Side-chain replacements in a minibinder against a ketosteroid isomerase homolog

Target, a ketosteroid isomerase homolog from Allochromatium warmingii: MGCFATPQAAEDAFYDALEAGDLSAMMAVWADSAASCCLLPMLPLAVGAPQIERLWQTLFAHGHGFELQIAHRLWIEQDDYAVHLVEEQPLATPQPPPLYALHVFTRTDTGWRLLVHQNSPTPPPAPAWIGSGQTAVA

Starting binder, 88 residues: MEEEREARRRRREALKRELRERLEELRSYKGPDDFFDGVSEEVIDRVIDLAADVYVDLGADKLPSPEDLVYFFEFLLPFVLSEEERQQ

Computed backbone of the complex, before any changes:
Amino acid sequence: MGCFATPQAAEDAFYDALEAGDLSAMMAVWADSAASCCLLPMLPLAVGAPQIERLWQTLFAHGHGFELQIAHRLWIEQDDYAVHLVEEQPLATPQPPPLYALHVFTRTDTGWRLLVHQNSPTPPPAPAWIGSGQTAVA
Amino acid sequence: MEEEREARRRRREALKRELRERLEELRSYKGPDDFFDGVSEEVIDRVIDLAADVYVDLGADKLPSPEDLVYFFEFLLPFVLSEEERQQ
Repeated sequence: MGCFATPQAAEDAFYDALEAGDLSAMMAVWADSAASCCLLPMLPLAVGAPQIERLWQTLFAHGHGFELQIAHRLWIEQDDYAVHLVEEQPLATPQPPPLYALHVFTRTDTGWRLLVHQNSPTPPPAPAWIGSGQTAVA
Repeated sequence: MEEEREARRRRREALKRELRERLEELRSYKGPDDFFDGVSEEVIDRVIDLAADVYVDLGADKLPSPEDLVYFFEFLLPFVLSEEERQQ
């Protein structure tokens, strides 16, 4: 069960589990691989299902999950892997700055699964010498 | 069992103390990016509790630099707010 037909379906399930604070639903999204890893801002790297489960168990034990608004900035989808870059905007007061998540999905016999989740903190402000209204990347 | 609980508690309390010390170091420089402006000490304590629990659970003890604490707390904040606090 838990067959995700597309990378988007697996990603939707990840955010649904986060919003619900549902550990079982969260772990269903992750690939059962020794190479799976979750790197959250400034937290220790969690590698493999047992560490990833402990990380999310602890995060959810302190609260009940929360809503995010999601905007895809980029994606790459191939036959057996996908990479999404997602801008995450928490729905909280006061409203925090958005975060960026890199997701790597892998195709398995039971559907698409999350292999890598890396979340980045909000980038620091642009240096003053960069013209207003422009980013160095644009 | 009881000895493991006490060791874990001591480790957690040590991490909480170190996080608080790094927070105070950050505050001594007072910048516009001090995330703690407008955040109650009770909420800050909840964030510190969560951070310490994660580090103990994953067996890590290398904490962020004081300069990085603002991003650290920004990330963890939503996890410790109640539904009502998030909706206000």

The site comprises the target's Leu40–Ala46 loop, the helix carrying Gln51 to His62, and neighbouring residues, including Phe66 and Thr93. The binder meets this largely hydrophobic surface mainly through helices 2 and 3. Nothing here is measured in the laboratory: structures are predicted, and each effect is judged from the computed interface. Each mutant is built on and compared with the reference, the best design so far, initially the starting binder.

1. V80L alters a helix 3 valine that grazes target His62, and R86N a helix 4 arginine that lies against target Phe66 and hydrogen-bonds to the Gly65 and Thr93 backbones. With both installed, the binder is predicted to prove far inferior. Leu80 presses on His62, while Asn86 holds no lasting contact. Either crowding at 80 or lost anchoring at 86 could be responsible.

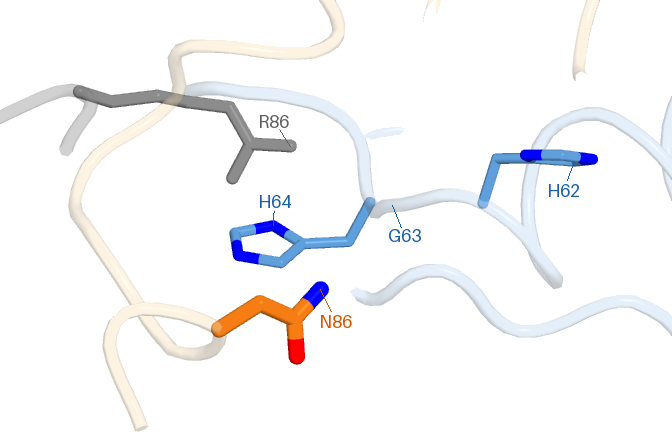
R86N near target His62, Gly63 and His64, with the old binder overlaid on the new pose; the old side chain is gray, the new orange and target residues blue. Here and below, any dashes link polar atoms that lie close in one sampled model; the discussion ignores those that don't recur across predictions.

2. F72Y adds a hydroxyl to a helix 3 ring resting on target Met42 and Leu43. The modelled binder appears to bind about as tightly. Tyr72 keeps both partners, suggesting that the hydroxyl is accommodated but offers little.

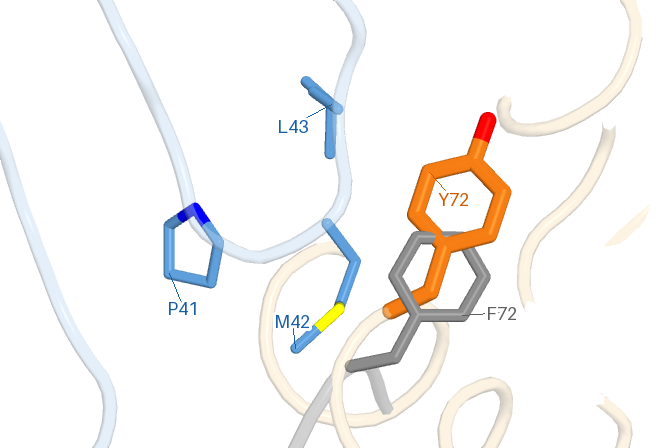
F72Y beside target Pro41, Met42 and Leu43.

3. V80H revisits the valine beside target His62, while Q88S shortens the terminal glutamine, which brushes target Thr93. Modelled in complex, this mutant is seemingly a much weaker binder. His80 contacts His62 and hydrogen-bonds to its backbone, Ser88 makes no stable contact, and binder Phe79 loses target Trp56. Both enlargements of Val80 accompany large losses, which suggests limited room, although neither is tested alone.

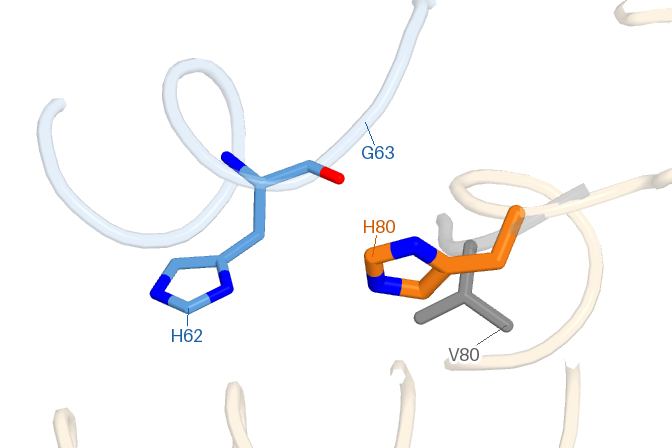
V80H beside target His62 and Gly63.

4. F75L replaces a helix 3 ring that touches target Leu40, Pro41, Leu43 and Leu99. Given this replacement, the model would expect diminished binding. Leu75 retains the loop contacts but no longer reaches Leu99, so the larger ring is probably needed to span this hydrophobic patch.

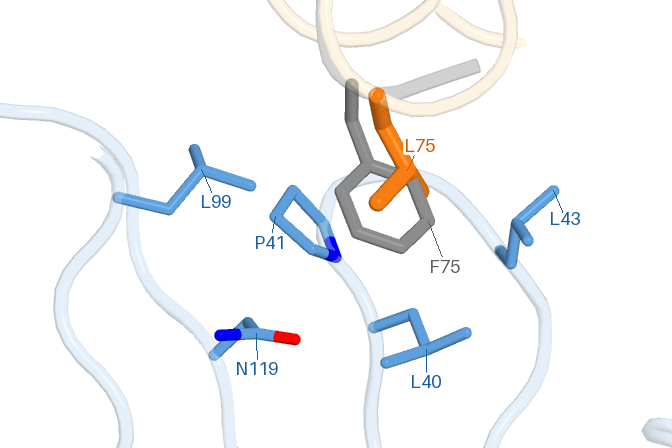
F75L among target Leu40, Pro41, Leu43, Leu99 and Asn119.

5. L77Y replaces a helix 3 leucine that has no persistent target contact. Predicted binding moves upward, and the mutant becomes the reference. Tyr77 lies against target Ala92, Pro94 and Pro96 and hydrogen-bonds to the Pro94 backbone, while binder Val39 also reaches Pro94. Aromatic rings stack well on proline, so the gain plausibly comes from recruiting this proline-rich loop.

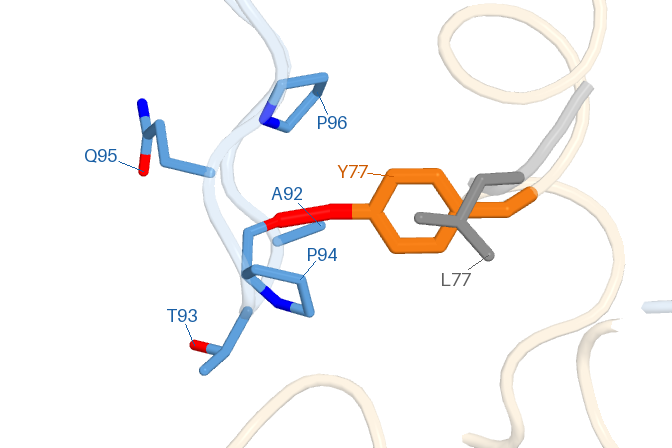
L77Y with the target loop from Ala92 to Pro96.

6. D57R reverses the charge of a helix 2 aspartate that forms a salt bridge with target Arg54 and a hydrogen bond with Thr58; D68N neutralises a helix 3 aspartate touching target Met42. With these installed, the binder is predicted to prove roughly equivalent. Arg57 still contacts Arg54 and bonds to Thr58, and Asn68 stays on Met42. The salt bridge seems dispensable.

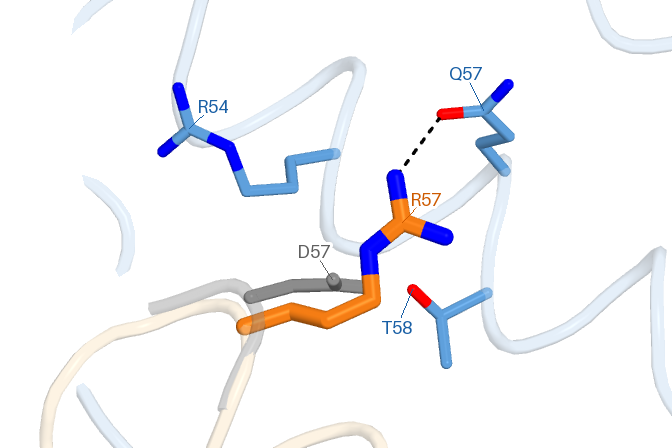
D57R near target Arg54, Gln57 and Thr58.

7. L58M alters a helix 2 leucine against target Pro44, Ala46 and Gln51, and R86E the arginine on target Gly65 and Phe66. In the model, the binder appears to hold the target about as tightly. Met58 additionally reaches target Arg54 and Leu55, whereas Glu86 only skims His64 and Thr93. Unless these effects cancel, Arg86 is not essential, which casts further suspicion on V80L in mutant 1.

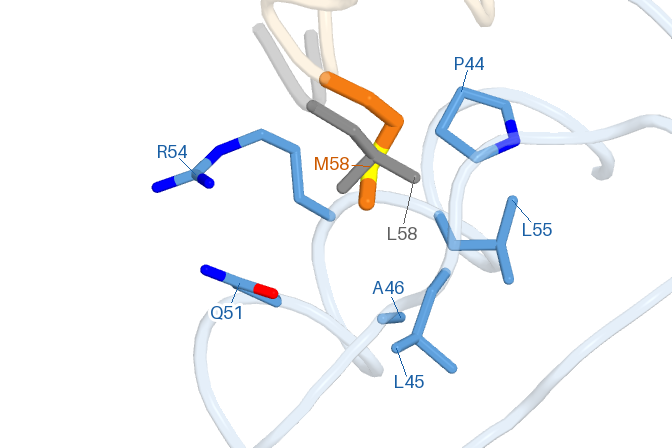
L58M among target Pro44, Leu45, Ala46, Gln51, Arg54 and Leu55.

8. F73L replaces a helix 3 ring with no regular target partner. The modelled mutant is seemingly no different as a binder. Leu73 also stays clear of the target, and the contacts gained and lost elsewhere have no evident net effect.

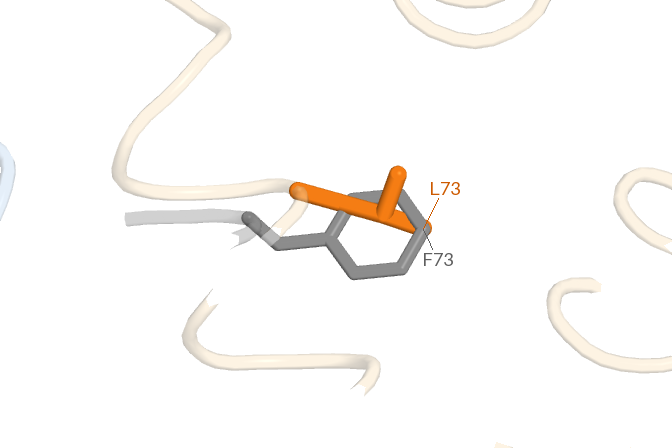
F73L, with no target residue close enough to draw.

9. D68A and F72A truncate two helix 3 residues, both touching target Met42 in the reference. Given this pair, the model would expect improved binding, and the mutant becomes the reference. Both alanines contact Met42, and Ala72 also reaches Leu43. Binder Phe35 and Pro78 gain target Gln95 and Pro96, respectively, although Tyr77 loses Ala92 and its bond to Pro94. Smaller side chains may let the helix settle against the Met42 loop, but neither replacement can be credited individually.

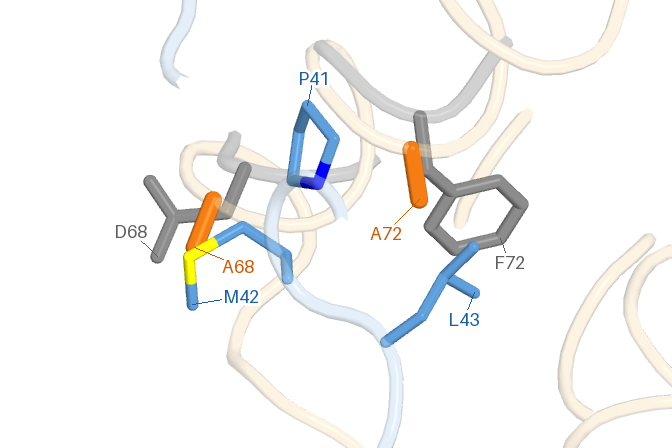
F72A and D68A beside target Pro41, Met42 and Leu43.

10. E3S in helix 1 and F36L in a loop change residues without lasting target contacts. Predicted binding shifts in neither direction. Neither new side chain engages the target, which probably explains the tolerance despite small rearrangements elsewhere.

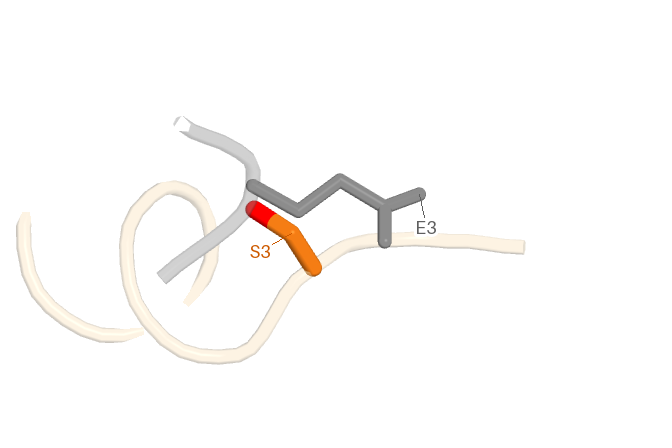
E3S, with no target residue within drawing range.

11. V54A shortens a helix 2 valine against target Leu43 and Leu55, and E74M replaces a helix 3 glutamate on target Pro97. With both installed, the binder is predicted to prove inferior. Met74 keeps Pro97, but Ala54 loses both leucines and only grazes target Pro44 and Thr58. Lost hydrophobic packing at 54 is the likelier cause, though it is not isolated.

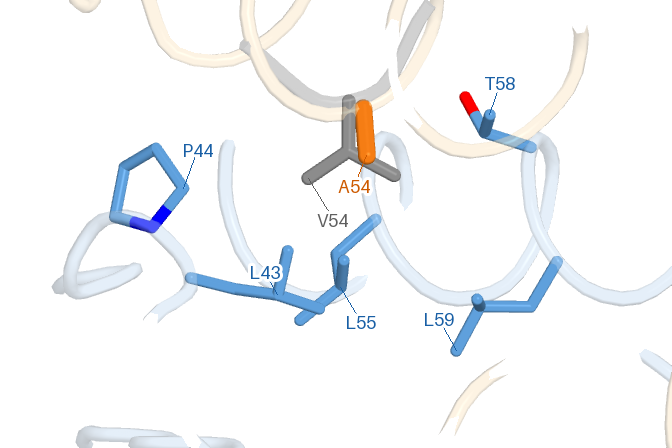
V54A among target Leu43, Pro44, Leu55, Thr58 and Leu59.

12. D57N neutralises the aspartate paired with target Arg54 and Thr58, while Y71R replaces a helix 3 ring touching target Met42 and Pro121. The modelled binder appears to bind less tightly. Asn57 keeps the hydrogen bond without the salt bridge, and Arg71 keeps Pro121 but loses Met42. Since position 57 tolerates even arginine, the likelier cause is exchanging an aromatic ring for a charge on this nonpolar surface.

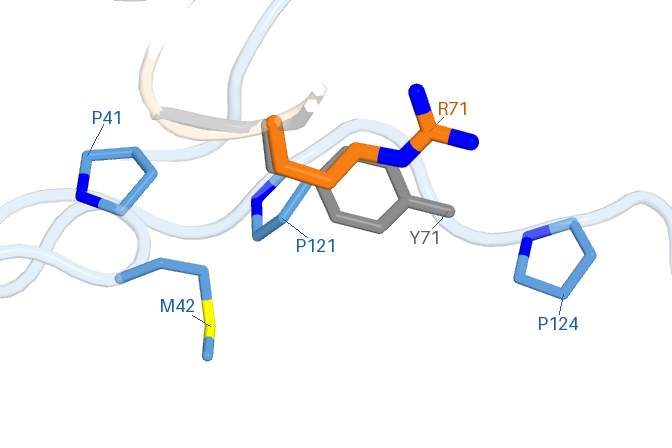
Y71R near target Pro41, Met42, Pro121 and Pro124.

13. Y55F removes the hydroxyl of a helix 2 tyrosine that bonds to the target's Met42 backbone and rests on Leu43 and Pro44; D57N again alters the partner of target Arg54. In the modelled complex, this mutant is seemingly neither stronger nor weaker. Phe55 preserves the ring contacts, so the hydroxyl appears optional. Asn57 behaves as before, further implicating Y71R in mutant 12.

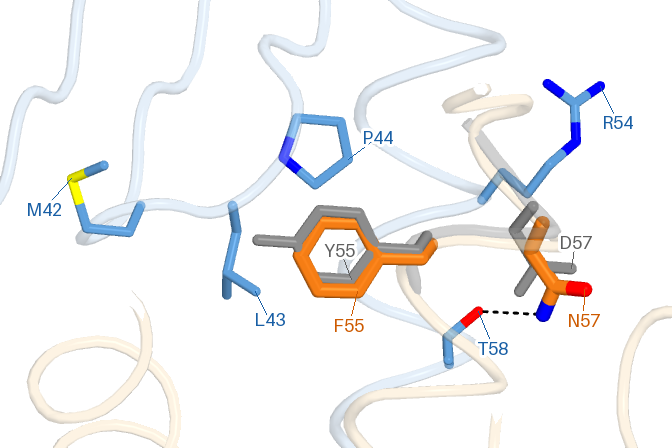
Y55F and D57N with target Met42, Leu43, Pro44, Arg54 and Thr58.

14. K16R replaces a helix 1 lysine with no sustained target contact. Given this replacement, the model would expect essentially unaltered binding. Arg16 conserves the charge and likewise finds no partner.

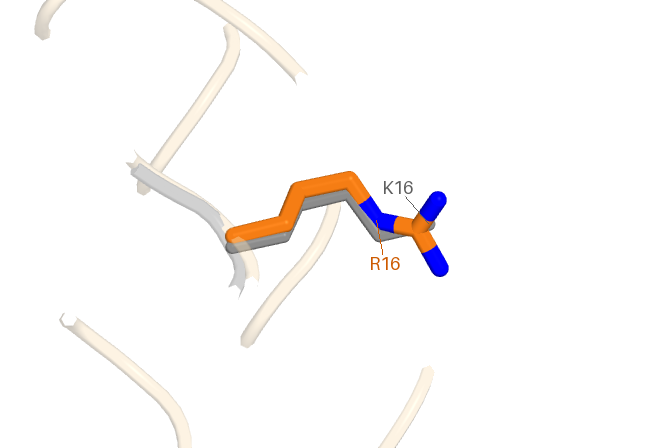
K16R, with no target residue near enough to show.

15. R5A removes a charged helix 1 side chain that does not engage the target. Predicted binding stays about level. Ala5 makes no contact either, and alanine generally suits a helix.

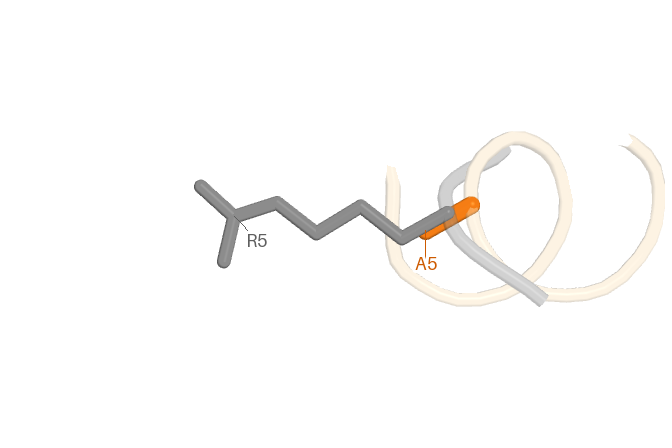
R5A, with no target residue close enough to appear.

16. L76Q puts an amide in place of a helix 3 leucine resting on target Leu43. With it installed, the binder is predicted to prove markedly inferior. Gln76 still touches Leu43 and adds a hydrogen bond to the target's Pro41 backbone, but binder Ala72 loses Leu43. One bond probably cannot repay the cost of burying a polar group in hydrophobic surroundings.

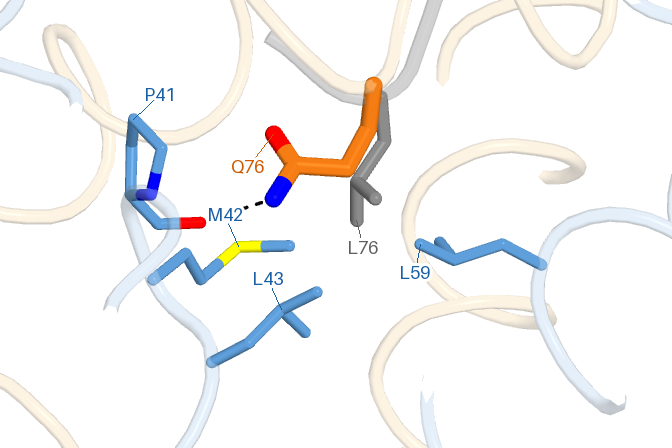
L76Q among target Pro41, Met42, Leu43 and Leu59.

17. A7R introduces a charge at a helix 1 position without a target partner. The binder appears, as modelled, to bind about as tightly. Arg7 also forms no lasting contact and presumably faces solvent.

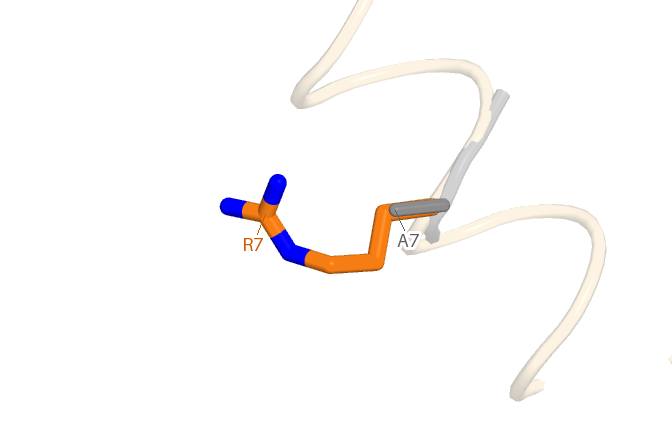
A7R, with no target residue in drawing range.

18. D53M replaces a helix 2 aspartate hydrogen-bonded to target His62. Modelled with the target, the mutant is seemingly a comparable binder. Met53 lies against target Thr58 instead, while binder Arg46 and Val80 contact His62. This packing may compensate, or the original bond may contribute little.

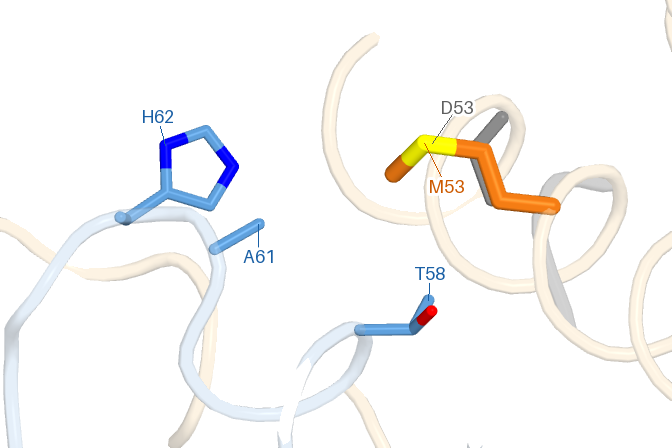
D53M near target Thr58, Ala61 and His62.

19. D49Y and L50M alter adjacent helix 2 residues: the aspartate brushes target His62, and the leucine sits against target Thr58, Leu59 and His62. Given both, the model would expect much the same binding. Tyr49 finds no stable partner, and Met50 keeps Thr58 and Leu59 but loses His62. A similarly sized hydrophobic residue at 50 seems sufficient.

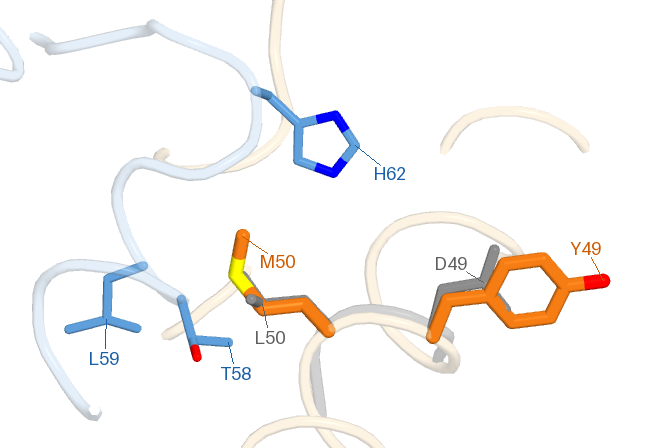
L50M and D49Y beside target Thr58, Leu59 and His62.

The best design overall is mutant 9, carrying L77Y, D68A and F72A. Its interface is confidently modelled, and its predicted binding is far better than that of the starting binder.

Final binder: MEEEREARRRRREALKRELRERLEELRSYKGPDDFFDGVSEEVIDRVIDLAADVYVDLGADKLPSPEALVYAFEFLYPFVLSEEERQQ

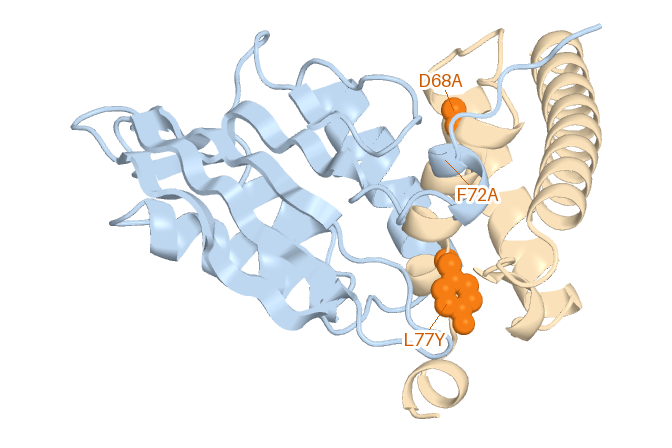
The final complex, with the target pale blue, the binder pale orange and side chains differing from the start as orange spheres.

Against this target, the predictions favor a hydrophobic centre built around its Leu40–Pro44 loop. The clearest preferences in the binder are a large ring at 75 to reach target Leu99, a nonpolar residue at 76 against target Leu43, and tyrosine at 77 against the target's proline-rich loop. Paired replacements also support valine at 54, an aromatic residue at 71, and alanines at 68 and 72 taken together. Hydrophobic side chains at 50, 55 and 58 complete the surface, as does Phe79, which contacts target Leu18, Trp56, Leu59, Phe60 and Phe66 but is never varied.

The predictions disfavor a polar residue at 76, shrinking 75 and, less certainly, shrinking 54, charging 71 or enlarging Val80. They are largely indifferent to the tested helix 1 positions, the charges at 53 and 57, and the hydroxyl at 55. On this site, well-fitted nonpolar packing is expected to matter more than additional hydrogen bonds or salt bridges.